# Editing a nanobody against a DUF1643 domain-containing protein

Target sequence: MKSSAEIDETGKYRYSLIREWRTRQYLTLLQLPDIMDRACFIMLNPSTADARQDDPTIRRCISLAKAWGCGGIEVVNLFAYRATDPRELLRAADPVGPENDKHIVRAAMGCQWVVAAWGTRGAFKGRDKQVIQLIQEIRKPLYCVGLTKDGHPRHPLYARRVPEPILFCQEVSCSYGNAT

Starting nanobody (the binder, numbered sequentially): QVQLQESGGGLVMTGGSLRLSCAVSGRIPSIVFVAWFRQAPGKEREFVSGMWWRSGIPYSADSVKDRFTISRDKTKNTVYLQMNSLKPEDTAVYYCAAIEYDSSYSPGDPPPDVYWGQGTQVTVSS

Computed backbone of the complex, before any changes:
């Protein structure tokens, strides 16, 4: 399995985490263009532990993506700031990170599924809506693995196994967070 | 095994349209990607348009993305290529291909199986 992560020089931000279990050798052999067979998960924020090993959340994302027929995952976050306790986001001067939007867009453009999985805390500073707008600007639909009671896209550990991702926002419209 | 049957080719005037079909049968659950390739006489085979099987997410070559649309019928295991605004340079044999892929690949494993149809001729006249 190929494993990588994009961590900034300070170690405070993780912009991307990749796990690949299908080789890309077939692209060269078949003269196919570079097509990404990954699922992109957009979660709340990285923990400090998951950069060194696959934690339960990353293992769950891998399990879901395998069930969907993907050959890998890319994990990006609403907030790139690394914290085991999400409440630390309240104290960070820049919890999003200066390069985070670039990594979210790159990941979403390169993956066949873009899956929102940030939970109820994604609404912090309106960040969930900002990221939804980024995905709409590149004309990609946004999926989820379930909804919380209040309509937030569920974290992978709290979702039931689904045979396919569930449509969450269409590529040009989204009712998430709208009263009317 | 996976089997592919193309249909819908023929002769059309410049500016015309054709819709190609690729019926897929056999070991459907193992298919991850279905694509159209084309080959004109004396030229190399080139990628035209493809689709991830489960997601339905399309990808088309830049040269055709404004004119060709790939789609599928979720109930018939069939992939379509709608070709609009056809030009003489689109004249070729069009092949459907399916990529079967094992999600358990390790380094050194053989490449995935690729299945090809027999091809269907598209001829665009002036």
């Amino acid at each position: 399995m190929k494993s990588s992560a994009e961590i900034d020089e300070t170690g405070k931000y993780r912009y991307s985490l990749i796990r690949e279990w299908r080789t890309r050798q077939y692209l060269t052999l078949l003269q196919l263009p570079d097509i990404m067979d990954r699922a992109c998960f957009i979660m709340l924020n990285p923990s400090t532990a998951d950069a060194r090993q696959d934690d339960p959340t990353i293992r769950r994302c891998i399990s879901l993506a395998k069930a969907w027929g993907c050959g890998g995952i890319e994990v990006v976050n609403l907030f790139a700031y690394r914290a085991t306790d999400p409440r630390e986001l309240l104290r960070a001067a820049d919890p999003v990170g200066p390069e985070n939007d670039k990594h979210i867009v790159r990941a979403a453009m390169g993956c066949q599924w873009v899956v929102a999985a940030w939970g109820t805390r994604g609404a912090f500073k309106g960040r969930d809506k900002q990221v939804i707008q980024l995905i709409q600007e590149i004309r990609k639909p946004l999926y989820c693995v379930g909804l919380t009671k209040d309509g937030h896209p569920r974290h992978p550990l709290y979702a039931r196994r689904v045979p396919e991702p569930i449509l969450f926002c269409q590529e040009v419209s989204c009712s998430y967070g709208n009263a009317t | 095994q996976v089997q592919l049957q193309e249909s819908g080719g023929g002769l059309v005037m410049t500016g015309g349209s054709l819709r190609l079909s690729c019926a897929v049968s056999g070991r459907i659950p193992s298919i991850v990607f279905v694509a159209w390739f084309r080959q004109a006489p004396g030229k190399e085979r080139e990628f035209v348009s493809g689709m991830w099987w489960r997601s339905g997410i399309p990808y088309s070559a830049d040269s055709v993305k404004d004119r060709f649309t790939i789609s599928r019928d979720k109930t018939k295991n069939t992939v379509y290529l709608q070709m609009n605004s056809l030009k003489p340079e689109d004249t070729a044999v069009y092949y459907c291909a399916a990529i079967e892929y094992d999600s358990s690949y390790s380094p050194g494993d053989p490449p995935p199986d690729v299945y090809w149809g027999q091809g269907t001729q598209v001829t665009v006249s002036s």

All structures and binding outcomes here are computed predictions, not measurements.

## Ser55Thr

Problem: How does Ser55Thr affect predicted binding?

Solution: Negatively. Threonine adds a methyl group in the binder's CDR2, but neither design docks reliably, so contacts cannot explain the drop. The starting design remains the parent sequence, the best so far, which only an improvement replaces.

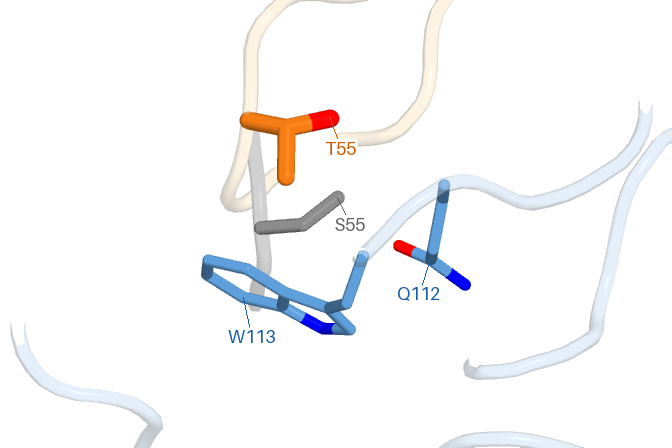
Ser55Thr with target Gln112 and Trp113, showing the old side chain in gray, the new in orange and the target in blue. Here and below, any dashes link polar atoms that lie close in one sampled model; some don't hold up in repeat predictions, and the text doesn't count them.

## Arg54Lys

Problem: Does Arg54Lys damage the predicted interface?

Solution: No, binding likely holds. The parent's placement is uncertain, while this candidate docks with CDR2's Lys54, still positively charged, hydrogen-bonding to the target's Ala67 backbone and resting against its Trp68. The edit is not kept.

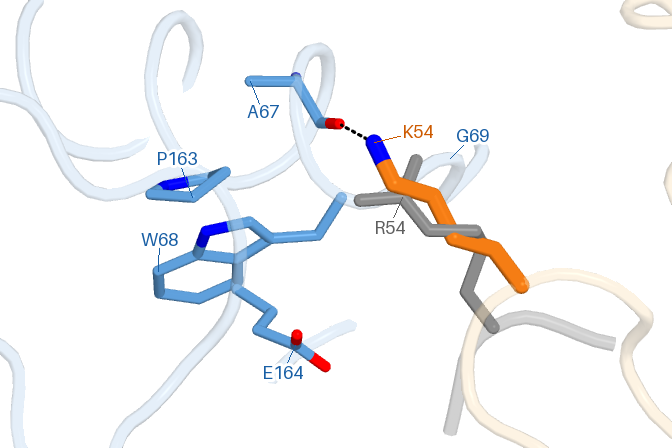
Arg54Lys with target Ala67 and Trp68.

## Ser55Leu

Problem: In which direction does Ser55Leu push predicted binding?

Solution: Downward. Leucine replaces a small polar side chain with a larger, greasy one. Neither design has a dependable pose to reveal the cause.

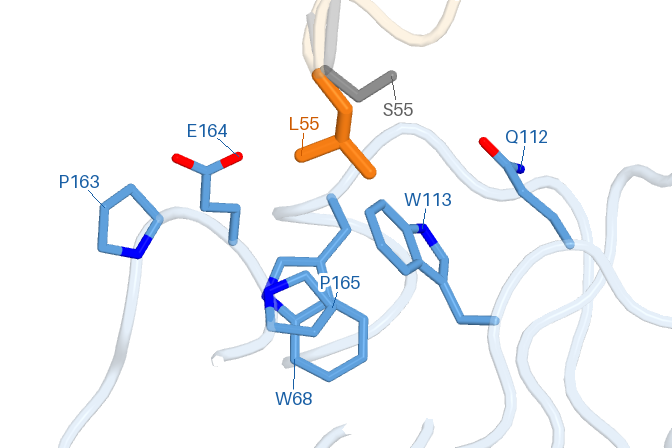
Ser55Leu with target Gln112 and Trp113, the old binder overlaid on the new pose.

## Ser55Asp

Problem: What is the predicted effect of Ser55Asp?

Solution: Negative. Aspartate adds a charge, and docking stays uncertain. Since threonine and leucine also lose, serine's small size may matter.

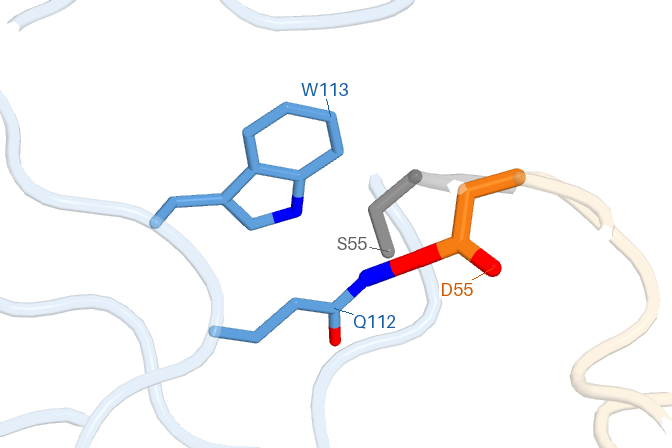
Ser55Asp with target Gln112 and Trp113.

## Trp52Phe and Arg54Lys

Problem: Do Trp52Phe and Arg54Lys together harm the predicted interface?

Solution: No, they likely benefit binding. Unlike its parent, this candidate docks convincingly. In CDR2, Phe52 lies against the target's Ile35, Met36, Asp37 and Gln112, while Lys54 again meets Ala67 and Trp68. Arg54Lys alone is neutral, so Trp52Phe makes the difference, at least alongside lysine, perhaps because the smaller ring fits better. Both edits enter the parent sequence.

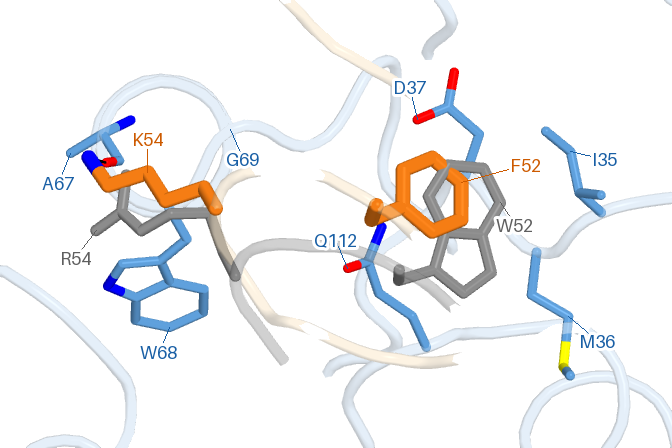
Trp52Phe and Arg54Lys with target Ile35, Met36, Ala67, Trp68 and Gln112.

## Ser103Thr

Problem: Which way does Ser103Thr move predicted binding?

Solution: Nowhere; it stays about level. In CDR3, serine has no lasting target contact, and threonine only grazes the target's Trp21 and Lys66, suggesting a peripheral position. Serine stays.

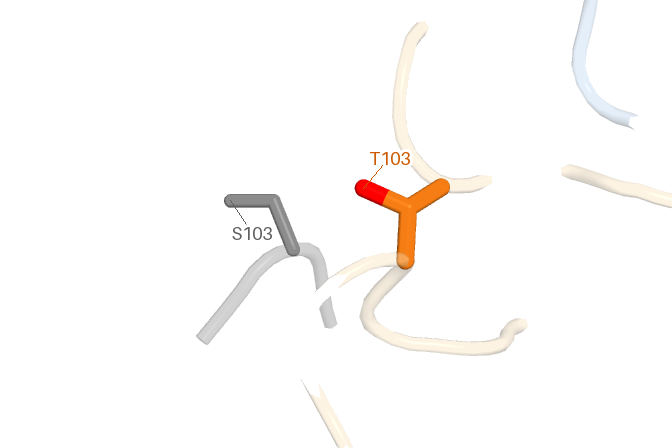
Ser103Thr, with the old binder overlaid on the new pose and no target residue close enough to draw.

## Val32Tyr

Problem: How does Val32Tyr affect predicted binding?

Solution: Very negatively. CDR1's Val32 rests against the target's Arg22, whereas the tyrosine candidate has no reliable pose. This parent may not accommodate the large ring.

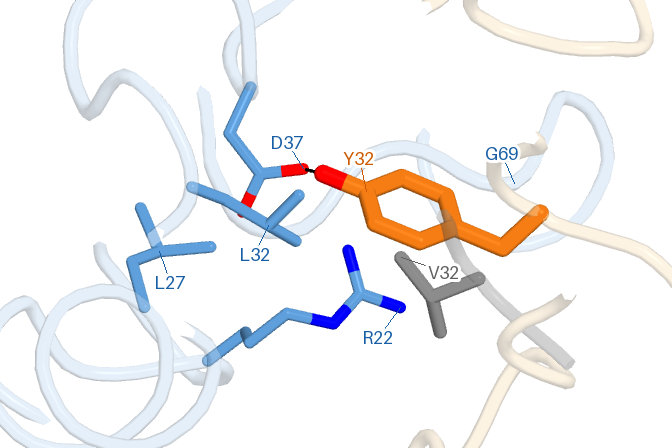
Val32Tyr with target Arg22, Asp37 and Gly69.

## Tyr101Phe

Problem: Does Tyr101Phe damage the predicted interface?

Solution: No, binding likely benefits. This CDR3 ring loses its hydroxyl and its hydrogen bond to the target's Thr23 backbone, but stays against Arg22 and Tyr26. Binder Ser55 gains contact with target Gln112 and binder Tyr59 with target Pro33, while binder Phe52 leaves target Asp37. Losing the bond may let the binder settle better. Phe101 joins the parent sequence.

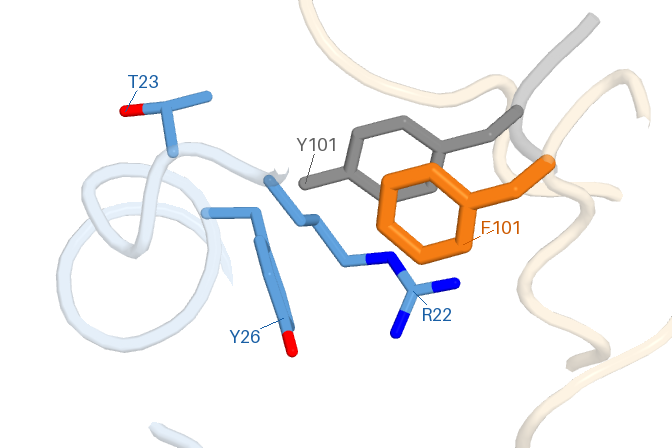
Tyr101Phe with target Arg22, Thr23 and Tyr26.

## Val32Tyr with Phe101 in place

Problem: In which direction does Val32Tyr push predicted binding now?

Solution: Sharply downward. Valine only brushes the target's Arg22 and Gly69. Tyrosine presses against Arg22 and Tyr26 and hydrogen-bonds to Tyr26 and Asp37. These added contacts do not explain the loss, though crowding is possible, since the binder's Phe101 also uses Arg22 and Tyr26 in the parent.

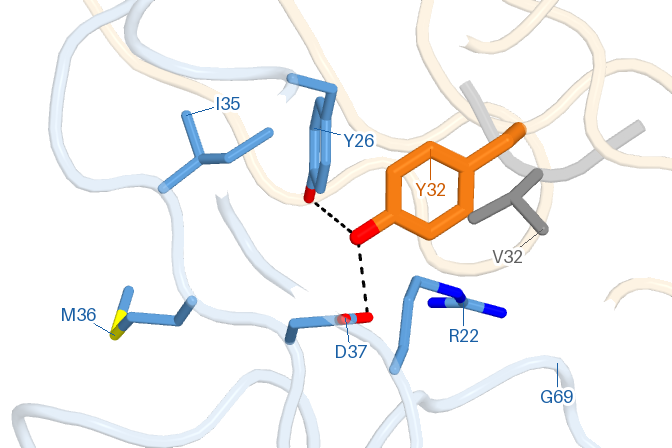
Val32Tyr with target Arg22, Tyr26 and Asp37.

## Tyr59Lys

Problem: What is the predicted effect of Tyr59Lys?

Solution: Strongly negative. CDR2's Tyr59 covers the target's Pro33, Ile35 and Met36 and hydrogen-bonds to the Met36 backbone. Lysine sustains none of this, although binder Phe52 regains target Asp37. A flexible, charged chain seems ill suited to this nonpolar loop surface.

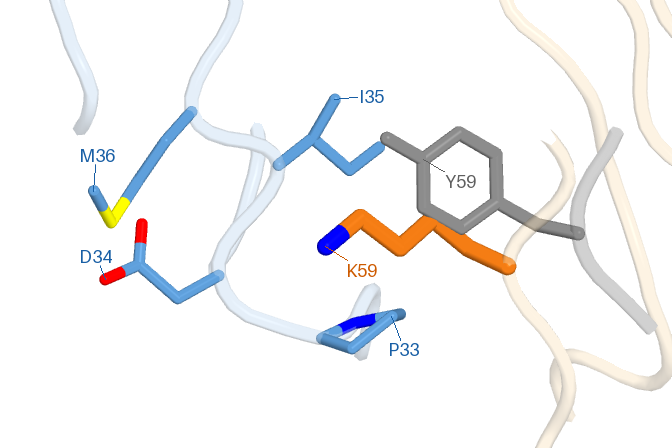
Tyr59Lys with target Pro33, Ile35 and Met36.

## Val32Leu

Problem: Does Val32Leu hurt the predicted interface?

Solution: Yes, binding likely suffers. Leucine loses even valine's light touch on the target's Arg22 and Gly69. Binder Ile31, Asp102 and Tyr105 gain contacts with target Gly69, Arg22 and Thr23, respectively. However, binder Phe52 leaves target Met36 and binder Tyr59 leaves target Pro33, which may cost more.

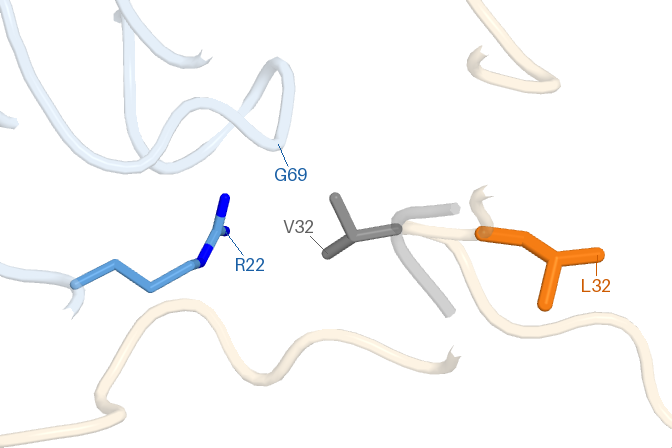
Val32Leu with target Arg22 and Gly69.

## Val32Tyr and Phe52Tyr

Problem: Which way do Val32Tyr and Phe52Tyr move predicted binding?

Solution: Far downward. The parent's Phe52 sits against the target's Ile35, Met36 and Gln112, and its Val32 skims Arg22 and Gly69, but the candidate no longer docks reliably. Val32Tyr alone already costs this parent heavily, so the effect of Phe52Tyr is unclear.

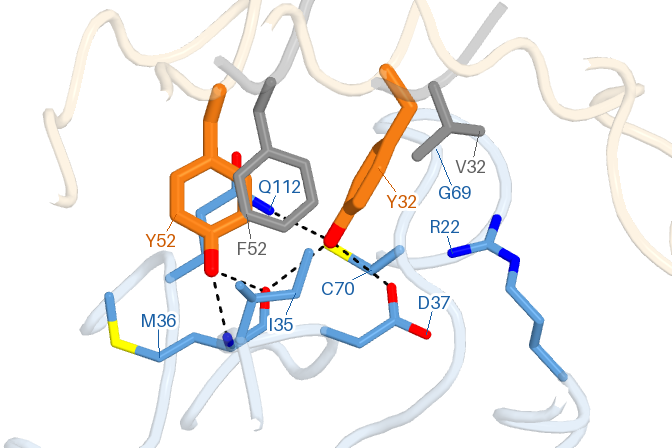
Val32Tyr and Phe52Tyr with target Arg22, Ile35, Met36, Gly69 and Gln112.

## Lys54Ile

Problem: What is the predicted effect of Lys54Ile?

Solution: Neutral. Isoleucine gives up the hydrogen bond to the target's Ala67 backbone, keeps Trp68 and adds Trp113 and Glu164, while binder Tyr59 slips off target Pro33. Nonpolar packing may offset the losses. Lysine stays.

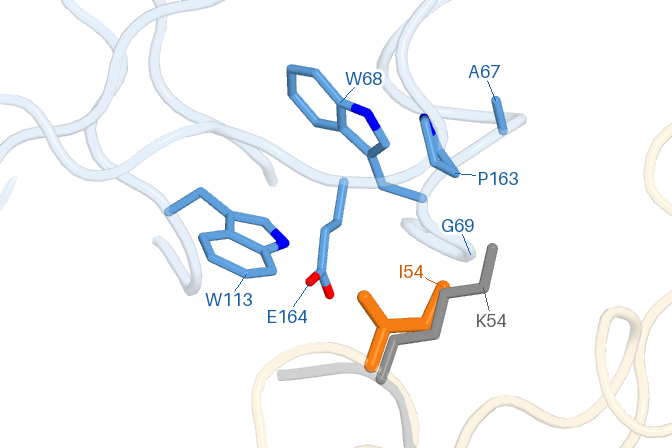
Lys54Ile with target Ala67, Trp68, Trp113 and Glu164.

## Phe52Val and Ser55Glu

Problem: Do Phe52Val and Ser55Glu damage the predicted interface?

Solution: Yes, binding likely suffers badly, and the pose becomes uncertain. Valine removes the ring that meets the target's Ile35, Met36 and Gln112. Glutamate puts length and charge where serine hydrogen-bonds to target Gln112 and nestles against Trp113. Either edit, or both, could be responsible.

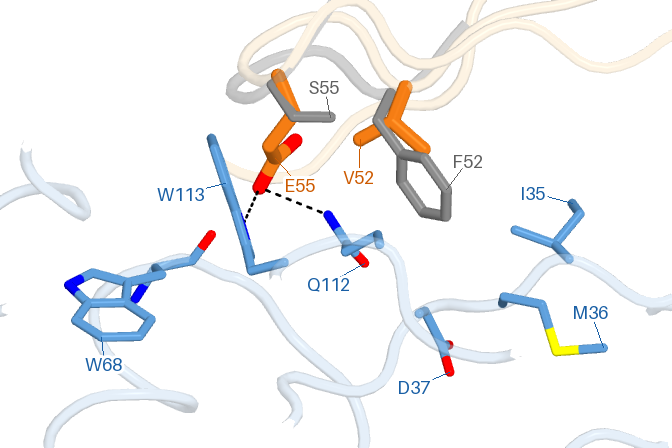
Phe52Val and Ser55Glu with target Ile35, Met36, Gln112 and Trp113.

## Tyr59Val

Problem: In which direction does Tyr59Val push predicted binding?

Solution: Downward. Valine keeps the target's Ile35 but loses Pro33 and Met36, including the backbone hydrogen bond, while binder Phe52 picks up target Asp37. The loss is milder than with lysine, suggesting that nonpolar character helps but cannot replace tyrosine's reach and hydroxyl.

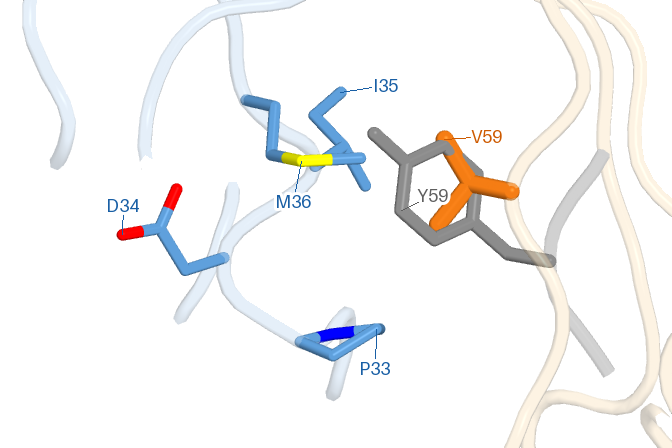
Tyr59Val with target Pro33, Ile35 and Met36.

## Pro58Ala

Problem: How does Pro58Ala affect predicted binding?

Solution: Positively. Neither residue keeps steady contact with the target, so contacts do not explain the gain. Removing proline's backbone constraint may help neighboring CDR2 residues settle. Ala58 enters the parent sequence.

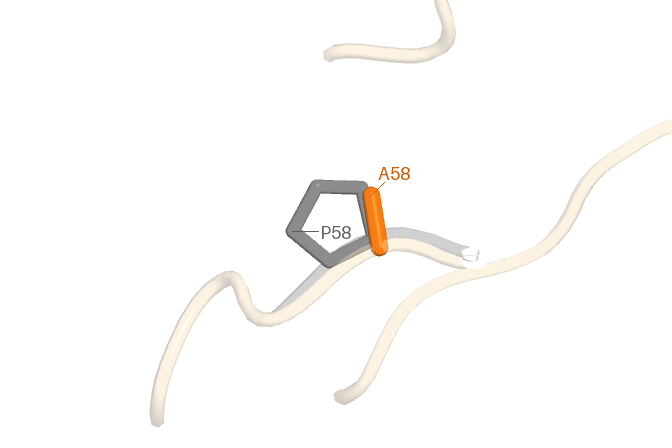
Pro58Ala, with no target residue close enough to draw.

## Val32Tyr with Ala58 in place

Problem: Does Val32Tyr harm the predicted interface of this parent?

Solution: No, it likely benefits binding. Valine contacts the target's Gly69. Tyrosine lies along Gly69 and Cys70 and hydrogen-bonds to Asp37 and Gln112, while binder Asp109 gains packing and a hydrogen bond with target Thr23. Only Pro58Ala separates this candidate from the earlier one whose Tyr32 meets target Arg22 and Tyr26, so Ala58 may permit a better placement of the ring. The edit is kept.

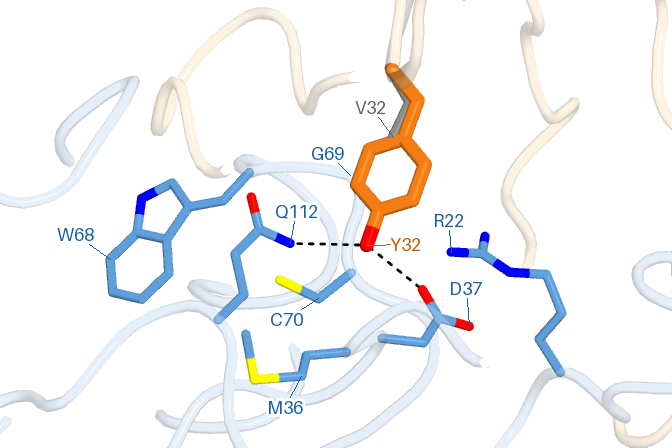
Val32Tyr with target Asp37, Gly69, Cys70 and Gln112.

## The resulting design

The best design carries Val32Tyr, Trp52Phe, Arg54Lys, Pro58Ala and Tyr101Phe. It has a confidently modelled interface and is predicted to bind far better than the start.

Final sequence: QVQLQESGGGLVMTGGSLRLSCAVSGRIPSIYFVAWFRQAPGKEREFVSGMFWKSGIAYSADSVKDRFTISRDKTKNTVYLQMNSLKPEDTAVYYCAAIEFDSSYSPGDPPPDVYWGQGTQVTVSS

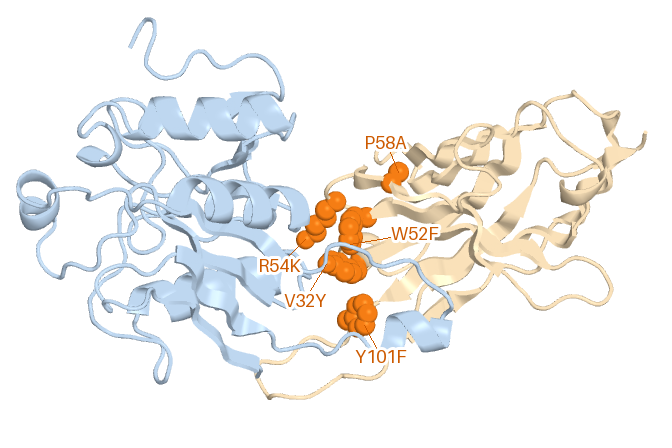
The final complex, with the target in pale blue, the binder in pale orange and changed side chains as orange spheres.

## What this target wants from a binder

The predictions favor aromatic rings against the target's loop from Leu32 to Met36. Binder Phe52 covers target Ile35 and Met36, and binder Tyr59 adds packing and a backbone hydrogen bond. Binder Phe33, Phe47 and Ile99, never edited, also meet this loop. Against the target's Arg22 and Tyr26, phenylalanine is preferred to tyrosine at binder position 101.

Near the target's Gln112 and Trp113, the predictions favor a small serine at binder position 55, while position 54 accepts lysine or isoleucine. Tyrosine at binder position 32, bridging target Asp37 and Gln112, is favored only once alanine replaces the binder's Pro58.

They disfavor leucine at binder position 32, larger or charged residues at 55, and lysine or valine at 59. They also caution against dismissing an edit for good, since its effect can reverse when the parent sequence changes.